# A nanobody against a HEPN domain-containing protein

The target is a HEPN domain-containing protein from Nostocales.

Target sequence: MAIPFTDREMEKAWSQNLCAYKNSQETSRTNAHRLLLFYAVECGLKAILMKRKGHKRSDSCTDISECQHNINKLLDCLGAGGSLNLPEIFISEVFDTRNNKEERKLNSGQINQMWRYGGKVISIVTQKQKASDEDIENKLLAISKWIMGEIERL

Starting nanobody, numbered sequentially rather than by an antibody scheme: QVQLVESGGGSVQAGGSLRLSCAASGYSIRYYLMAWFRQAPGKGDERVAVIGGFGFYKNYADSVKGRFTISQDNAKNTVYLQMNSLKPEDTALYYCASESLFSGSPGSYNWGQGTQVTVSS

Modelled complex:
Amino acid sequence: MAIPFTDREMEKAWSQNLCAYKNSQETSRTNAHRLLLFYAVECGLKAILMKRKGHKRSDSCTDISECQHNINKLLDCLGAGGSLNLPEIFISEVFDTRNNKEERKLNSGQINQMWRYGGKVISIVTQKQKASDEDIENKLLAISKWIMGEIERL
Amino acid sequence: QVQLVESGGGSVQAGGSLRLSCAASGYSIRYYLMAWFRQAPGKGDERVAVIGGFGFYKNYADSVKGRFTISQDNAKNTVYLQMNSLKPEDTALYYCASESLFSGSPGSYNWGQGTQVTVSS
Repeated sequence: MAIPFTDREMEKAWSQNLCAYKNSQETSRTNAHRLLLFYAVECGLKAILMKRKGHKRSDSCTDISECQHNINKLLDCLGAGGSLNLPEIFISEVFDTRNNKEERKLNSGQINQMWRYGGKVISIVTQKQKASDEDIENKLLAISKWIMGEIERL
Repeated sequence: QVQLVESGGGSVQAGGSLRLSCAASGYSIRYYLMAWFRQAPGKGDERVAVIGGFGFYKNYADSVKGRFTISQDNAKNTVYLQMNSLKPEDTALYYCASESLFSGSPGSYNWGQGTQVTVSS
């Protein structure tokens, strides 16, 4: 049973989380900082979706319940174009109960779980190209800039 | 060229009020986290107030909470600091700073030159 939030609460959450992410004076970022950025983007995309559809409550917007935390699905619902999409990523392998290595592949809706539980980006799936948490942060910052432009137009 | 220009400083008696302005040029402040800092004689820099995200994000130093209010006017590209109930310990050089919300590099500030505030007993 989902708790309803307003479009203004989503927009405020976007702004406050983004500013809190940037307000840090630490020389290196931790997963706690990265979670602020992830949630800022998620809330900002949801705010735009609600405002465009005229919904004042999140439980009235079926697209929100369908997209959940999946950033790429939220971007698709908003027609943002593929250039902003987050890539699928790998994090470090683990061992299964048979002591075989298990690859862990995450989509755009699982980035928050990775950072919540201490994971880090190893590579991008499509090319197994080496990548870092900072590469994903930079993509989320690009989405945040797009969100700012969209909110100004509303 | 990016510039921040402060104004509105001056001398006031304790209990009085002043309003500082920070006018930005060369960029739009809506894409930035904007802050007021102060440097009092014999003390290090103190960030007294921060604003961003069309005003949704505001933060104040404990020393000024309830007395100072930060605000912004995006159409005028200007940030304000309303200072009420001023105390002699508020005497300082006040200056504004900005940091891009969308840069991955922490601590990339643009700084103003400052405006002096003097509060007499």

All structures and effects described here are computed predictions for the interface, not measurements.

## The CDR1 salt bridge and CDR3

The first step introduces Arg30Glu and Gly104Asn, which together are predicted to impair binding. Arg30 in CDR1 forms a salt bridge with target Glu152, whereas a glutamate brings like charges together, a plausible cause of the decline. In CDR3, Asn104 gains a hydrogen bond to target Asn138 and rests against Leu141, but binder Glu99 and Ser100 lose their contacts with target Lys22. Neither mutation is kept.

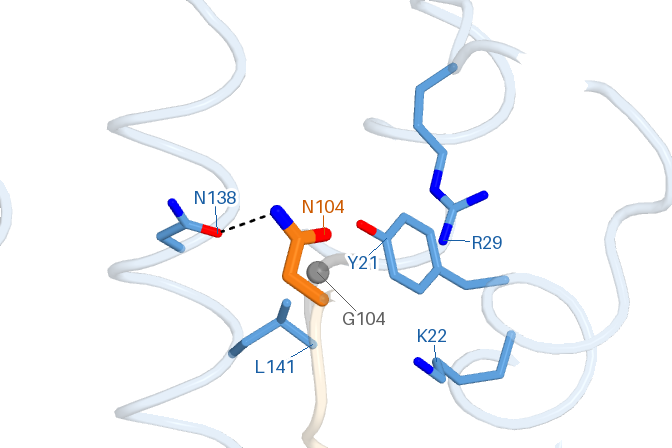
Gly104Asn near target Lys22, Asn138 and Leu141, with the old side chain in gray, the new one in orange and target residues in blue. These views use one predicted model apiece and draw its polar contacts as dashes; the text counts only contacts that most of the models share.

## Aromatic contacts with the target helices

Tyr31Asn and Tyr57Phe make predicted binding stronger. In CDR1, Tyr31 lies against target Met148, which the smaller asparagine only grazes. In CDR2, Phe57 gives up the tyrosine's hydrogen bond to target Asn23 but still covers Cys19, Ala20 and Asn23, so a plain ring seems sufficient on this partly nonpolar patch. The contacts do not reveal which mutation helps. Both enter the best design so far.

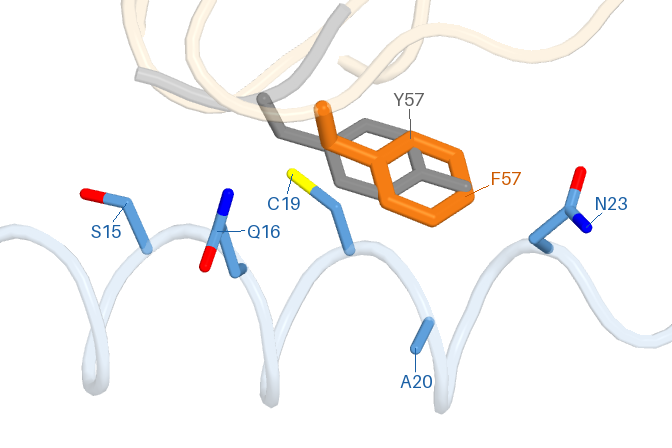
Tyr57Phe beside target Cys19, Ala20 and Asn23.

Computed affinity after Phe56Leu, Phe57Tyr and Gly104Gln stands far below that of the best design so far. The variant has no reliable pose, so nothing can be said of what replaces the contacts of binder Phe56 with target Lys12 and Gln16. Since the starting design accommodates Tyr57, suspicion falls more on the other mutations or on the combination.

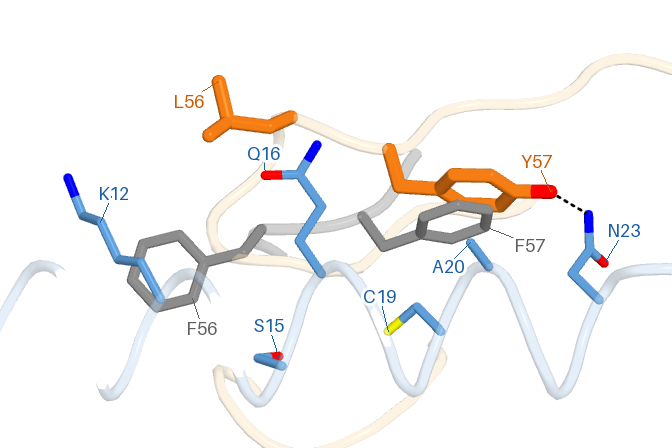
Phe57Tyr and Phe56Leu with target Lys12, Gln16, Cys19 and Asn23.

With Phe102Glu, the nanobody is predicted to bind far more loosely. Phe102 in CDR3 lies on target Leu18, Ser144, Lys145 and Met148, and without it no trustworthy complex emerges. The ring probably serves as a hydrophobic anchor. A carboxylate is costly to withdraw from water onto such a surface, even with a lysine nearby.

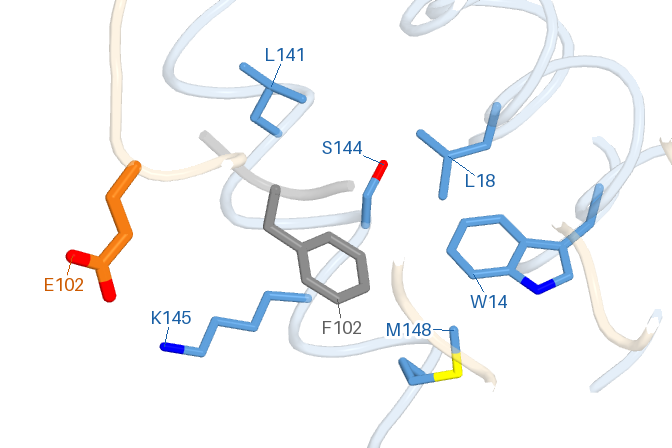
Phe102Glu, with the variant laid onto the earlier design's pose, near target Leu18, Ser144, Lys145 and Met148.

## Around the target's lysines

Ser105Lys appears in the prediction to have essentially no effect on binding. Serine and lysine alike only brush target Lys22 from this CDR3 position, so the added charge seems to find no partner. The mutation is not adopted at this step.

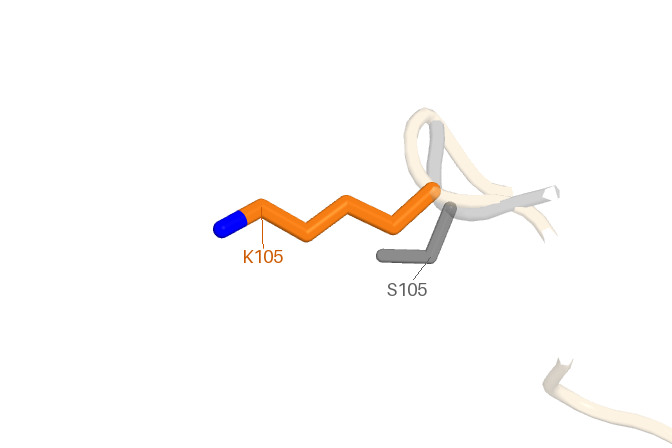
Ser105Lys, with no target residue close enough to be drawn.

Phe56Glu seems to hurt modelled binding. The glutamate forms a salt bridge with target Lys12 and a hydrogen bond to Gln16, while binder Arg30 and Asn31 reach target Glu11. Yet CDR3 loses the salt bridge from Glu99 to target Lys22, the contact of Leu101 with target Cys19 and that of Phe102 with target Ser144. An attractive local charge pair may thus be paid for by a poorer fit elsewhere. Phe56 stays.

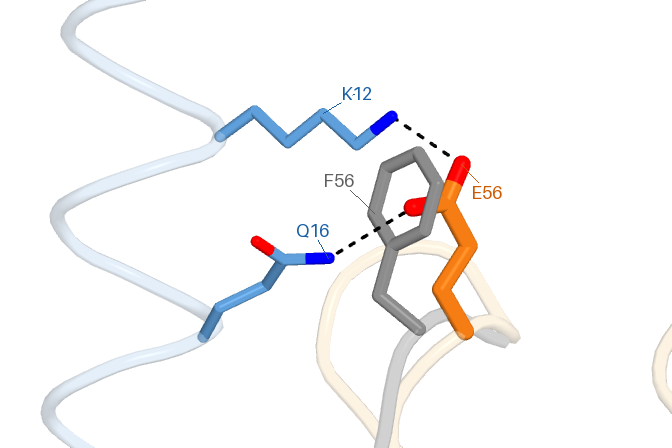
Phe56Glu with target Lys12 and Gln16, the old binder laid onto the new pose.

Introduced together, Phe56His, Gly104Ser and Ser105Lys improve predicted binding. His56 preserves the contacts with target Lys12 and Gln16, including the backbone hydrogen bond to Gln16, using a more polar ring. Ser104 adds a hydrogen bond to target Asn138, the backbone of Lys105 bonds to target Lys22, and binder Pro106 now meets target Thr27.

Because Ser105Lys alone made little difference, the gain probably comes from the other mutations or from their combination. All three are carried forward.

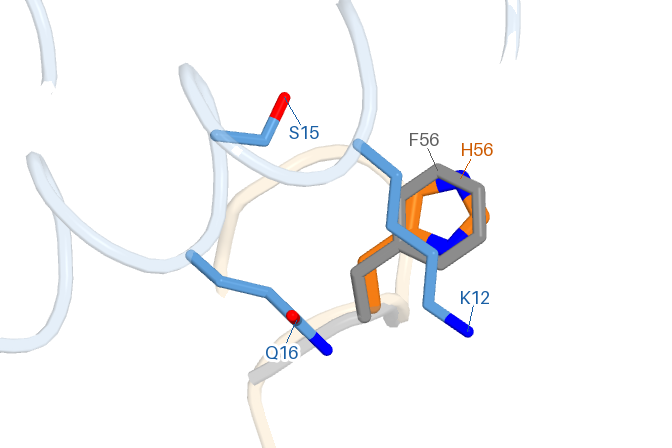
Phe56His beside target Lys12, Ser15 and Gln16.

## The surface around target Met148

Arg30Lys and Asn31Trp make computed binding weaker. Lys30 retains the salt bridge to target Glu152, and the large Trp31 spreads over target Trp14, Met148 and Glu152, hydrogen bonding to the last. Meanwhile, binder Ser104 loses its bond to target Asn138, and Pro106 leaves target Thr27. Extra contact in CDR1 may come at the expense of CDR3, though the two mutations cannot be judged separately. Both are dropped.

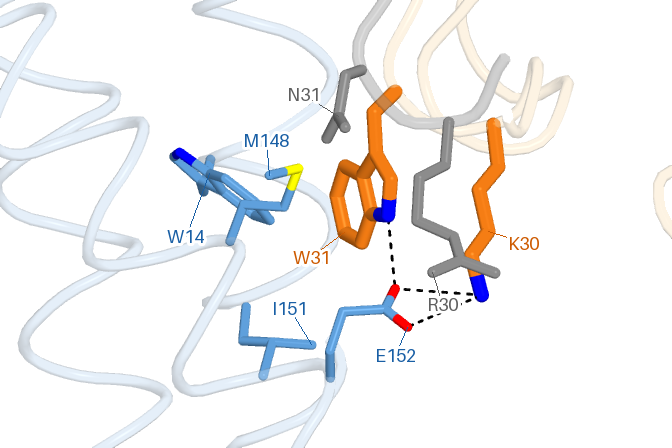
Asn31Trp and Arg30Lys near target Trp14, Met148 and Glu152.

Predicted affinity after Asn31Tyr and Phe102Asn falls far below that of the best design so far. Tyr31 bonds to target Glu11 and lies against Trp14, Met148 and Ile151. Asn102 still touches target Lys145 and Met148 but offers little nonpolar surface. The binder also loses the Arg30 salt bridge, the His56 backbone bond and the contact of Leu101 with target Lys22. Removing the Phe102 ring is the likelier cause, given the result with glutamate, but this step does not isolate it.

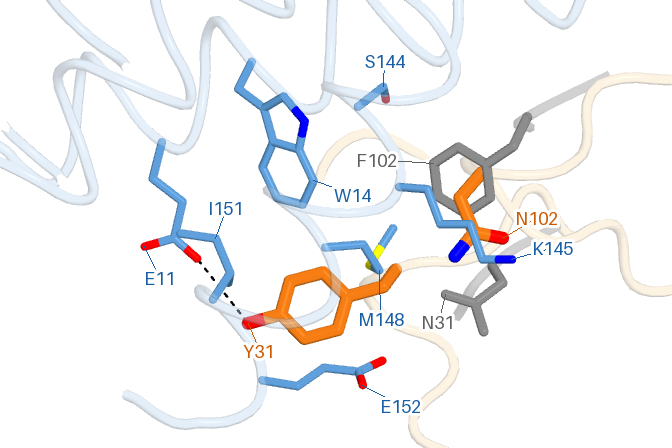
Phe102Asn and Asn31Tyr near target Glu11, Trp14, Lys145 and Met148.

## CDR3 and the target loop

The nanobody carrying Pro106Ile is expected to bind more tightly. Where proline touches target Thr27, isoleucine settles against Ser28 and Arg29 in the same loop, and binder Ser104 gains a hydrogen bond to target Glu134. The branched side chain may suit the aliphatic part of the arginine, and removing proline's backbone constraint may let CDR3 adjust. Ile106 joins the best design so far.

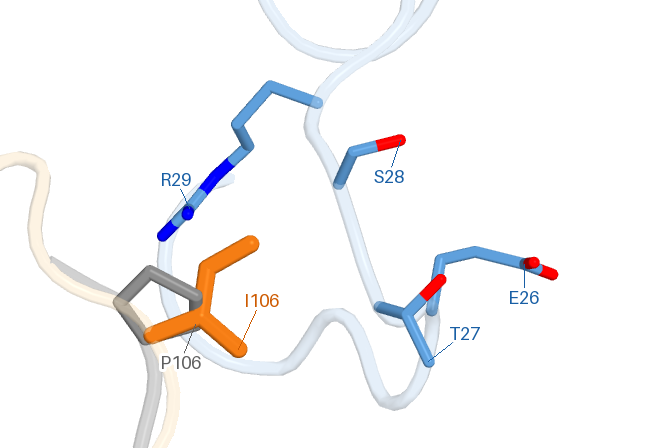
Pro106Ile along target Glu26, Thr27, Ser28 and Arg29.

Ser100Asp appears to leave predicted binding about the same. This CDR3 residue bonds to target Lys22 through its backbone, which aspartate supplies as well as serine does. Binder Phe102 picks up contact with target Leu18, without evident benefit. Ser100 is retained.

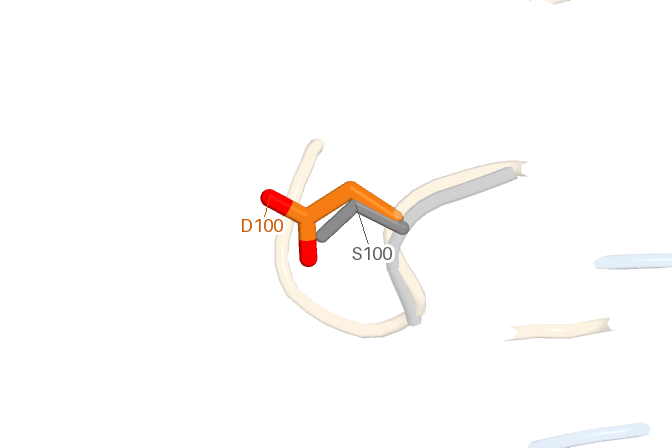
Ser100Asp, with no target residue near enough to be shown.

## The patch from target Cys19 to Asn23

Phe57Asp seems to harm binding in the model. Aspartate bonds to target Ser15 and touches Gln16 and Cys19, but no longer covers Ala20 or Asn23. Binder His56 loses its contact with target Lys12 and its backbone bond to Gln16, and Ser104 loses a backbone bond to target Arg29. A short, charged side chain is apparently a poor substitute for a ring here, and Phe57 stays.

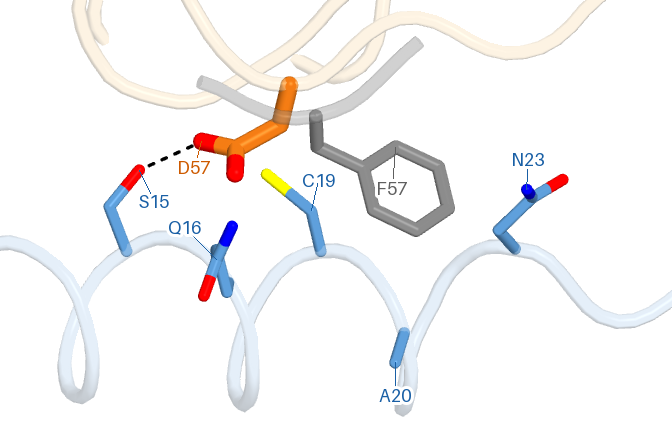
Phe57Asp near target Ser15, Gln16, Cys19, Ala20 and Asn23.

When introduced into this binder, Leu33Met, His56Val and Ile106Ser greatly impair predicted binding. Met33 in CDR1 touches target Cys19, Lys22 and Asn23, just as leucine does. Val56 remains against target Lys12 and Gln16 but lacks the backbone bond. Ser106 only skims the target loop, and binder Ser104 loses its bond to target Glu134. The contacts point toward positions 56 and 106 without separating them, and the set is discarded.

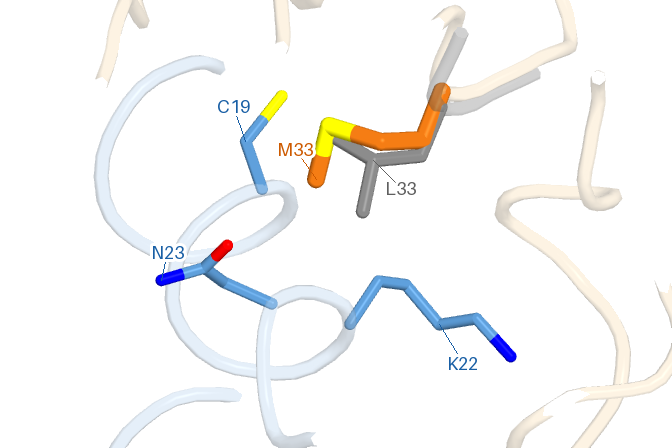
Leu33Met against target Cys19, Lys22 and Asn23.

Ser103Thr and Gly107Asn, both in CDR3, make computed binding scarcely different. Thr103 keeps the backbone bond to target Lys22, and Asn107 makes only glancing contact with target Glu26. Neither side chain appears to add much, and neither is adopted.

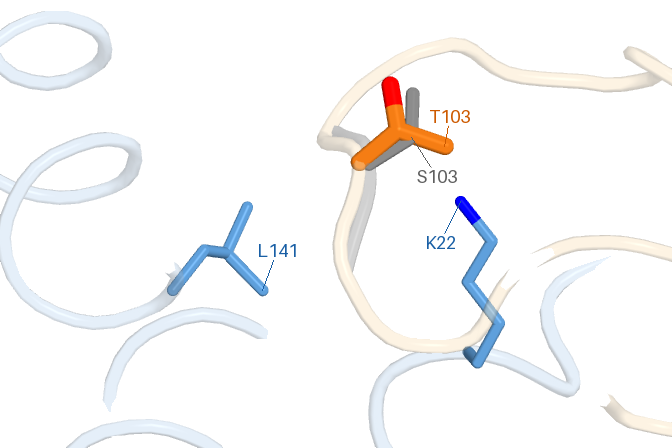
Ser103Thr with target Lys22 and Leu141.

Modelled affinity after Leu33Tyr stands below that of the best design so far. Tyrosine keeps the contacts with target Cys19, Lys22 and Asn23 and adds a hydrogen bond to Asn23. However, binder Leu101 loses its hold on target Cys19 and Lys22. The larger ring probably crowds a patch that the two leucines otherwise share, so Leu33 stays.

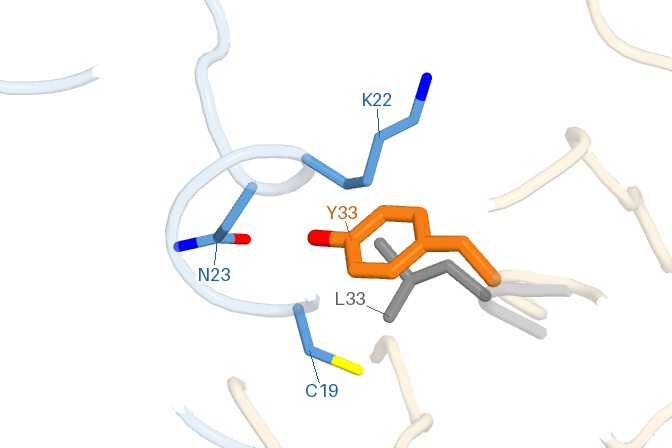
Leu33Tyr against target Cys19, Lys22 and Asn23.

With Asn31Leu, Gly52Lys and Leu101Phe, the nanobody is predicted to bind far more loosely. No dependable pose is found, so any explanation rests on the old contacts. Binder Gly52 in CDR2 lies near target Cys19, and Leu101 fits against target Leu18, Cys19 and Lys22. Enlarging either could obstruct the fit, but no single mutation can be blamed.

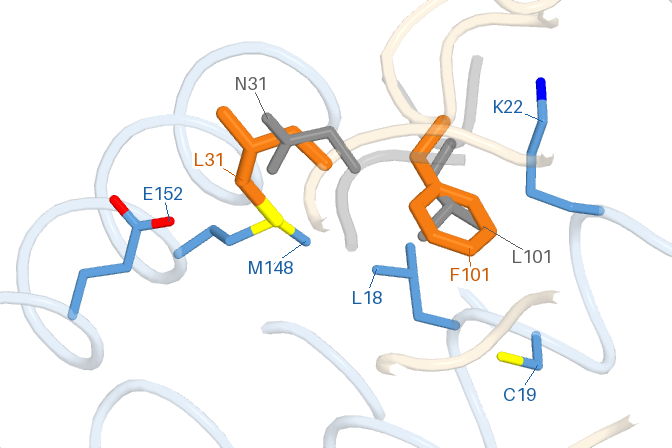
Leu101Phe and Asn31Leu near target Leu18, Cys19, Lys22 and Met148.

## What the target wants from a binder

The best design overall carries Tyr31Asn, Phe56His, Tyr57Phe, Gly104Ser, Ser105Lys and Pro106Ile. Its modelled interface is confident, and its predicted binding is far better than that of the starting design.

Final sequence: QVQLVESGGGSVQAGGSLRLSCAASGYSIRNYLMAWFRQAPGKGDERVAVIGGFGHFKNYADSVKGRFTISQDNAKNTVYLQMNSLKPEDTALYYCASESLFSSKIGSYNWGQGTQVTVSS

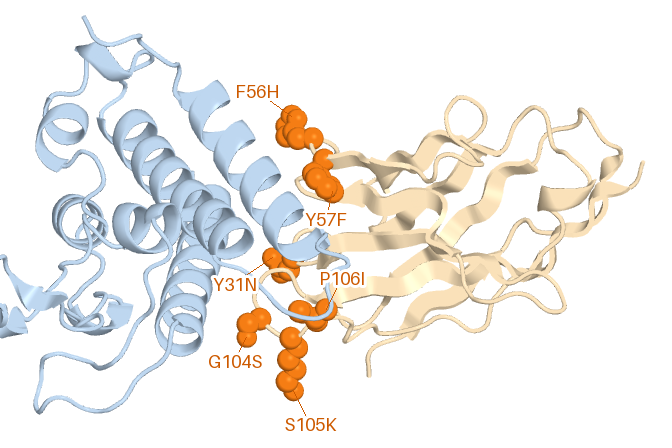
The whole final complex, with the target in pale blue, the binder in pale orange and the side chains that differ from the start as orange spheres.

The predictions favor a nonpolar core, with binder Phe102 and Phe54 on target Met148, and binder Leu33, Phe57 and Leu101 around target Cys19. Target Lys22 is held by a salt bridge from binder Glu99 and by the backbone at binder positions 100, 103 and 105, where the side chains tried matter little. Framework Arg47 bonds to target Asn23.

Around this core, the favored designs have a positive residue at binder position 30 facing target Glu152, a small polar one at 31 and a ring at 56. Ser104 supplies hydrogen bonds to target Glu134 and Asn138, and a branched hydrophobic residue at 106 meets the target loop. Of these, only the benefit of Ile106 is shown in isolation.

The predictions disfavor acidic residues at binder positions 56, 57 and 102, and probably at 30, as well as a bulky ring at 33. A new hydrogen bond or salt bridge is best avoided when it costs the binder established contacts elsewhere.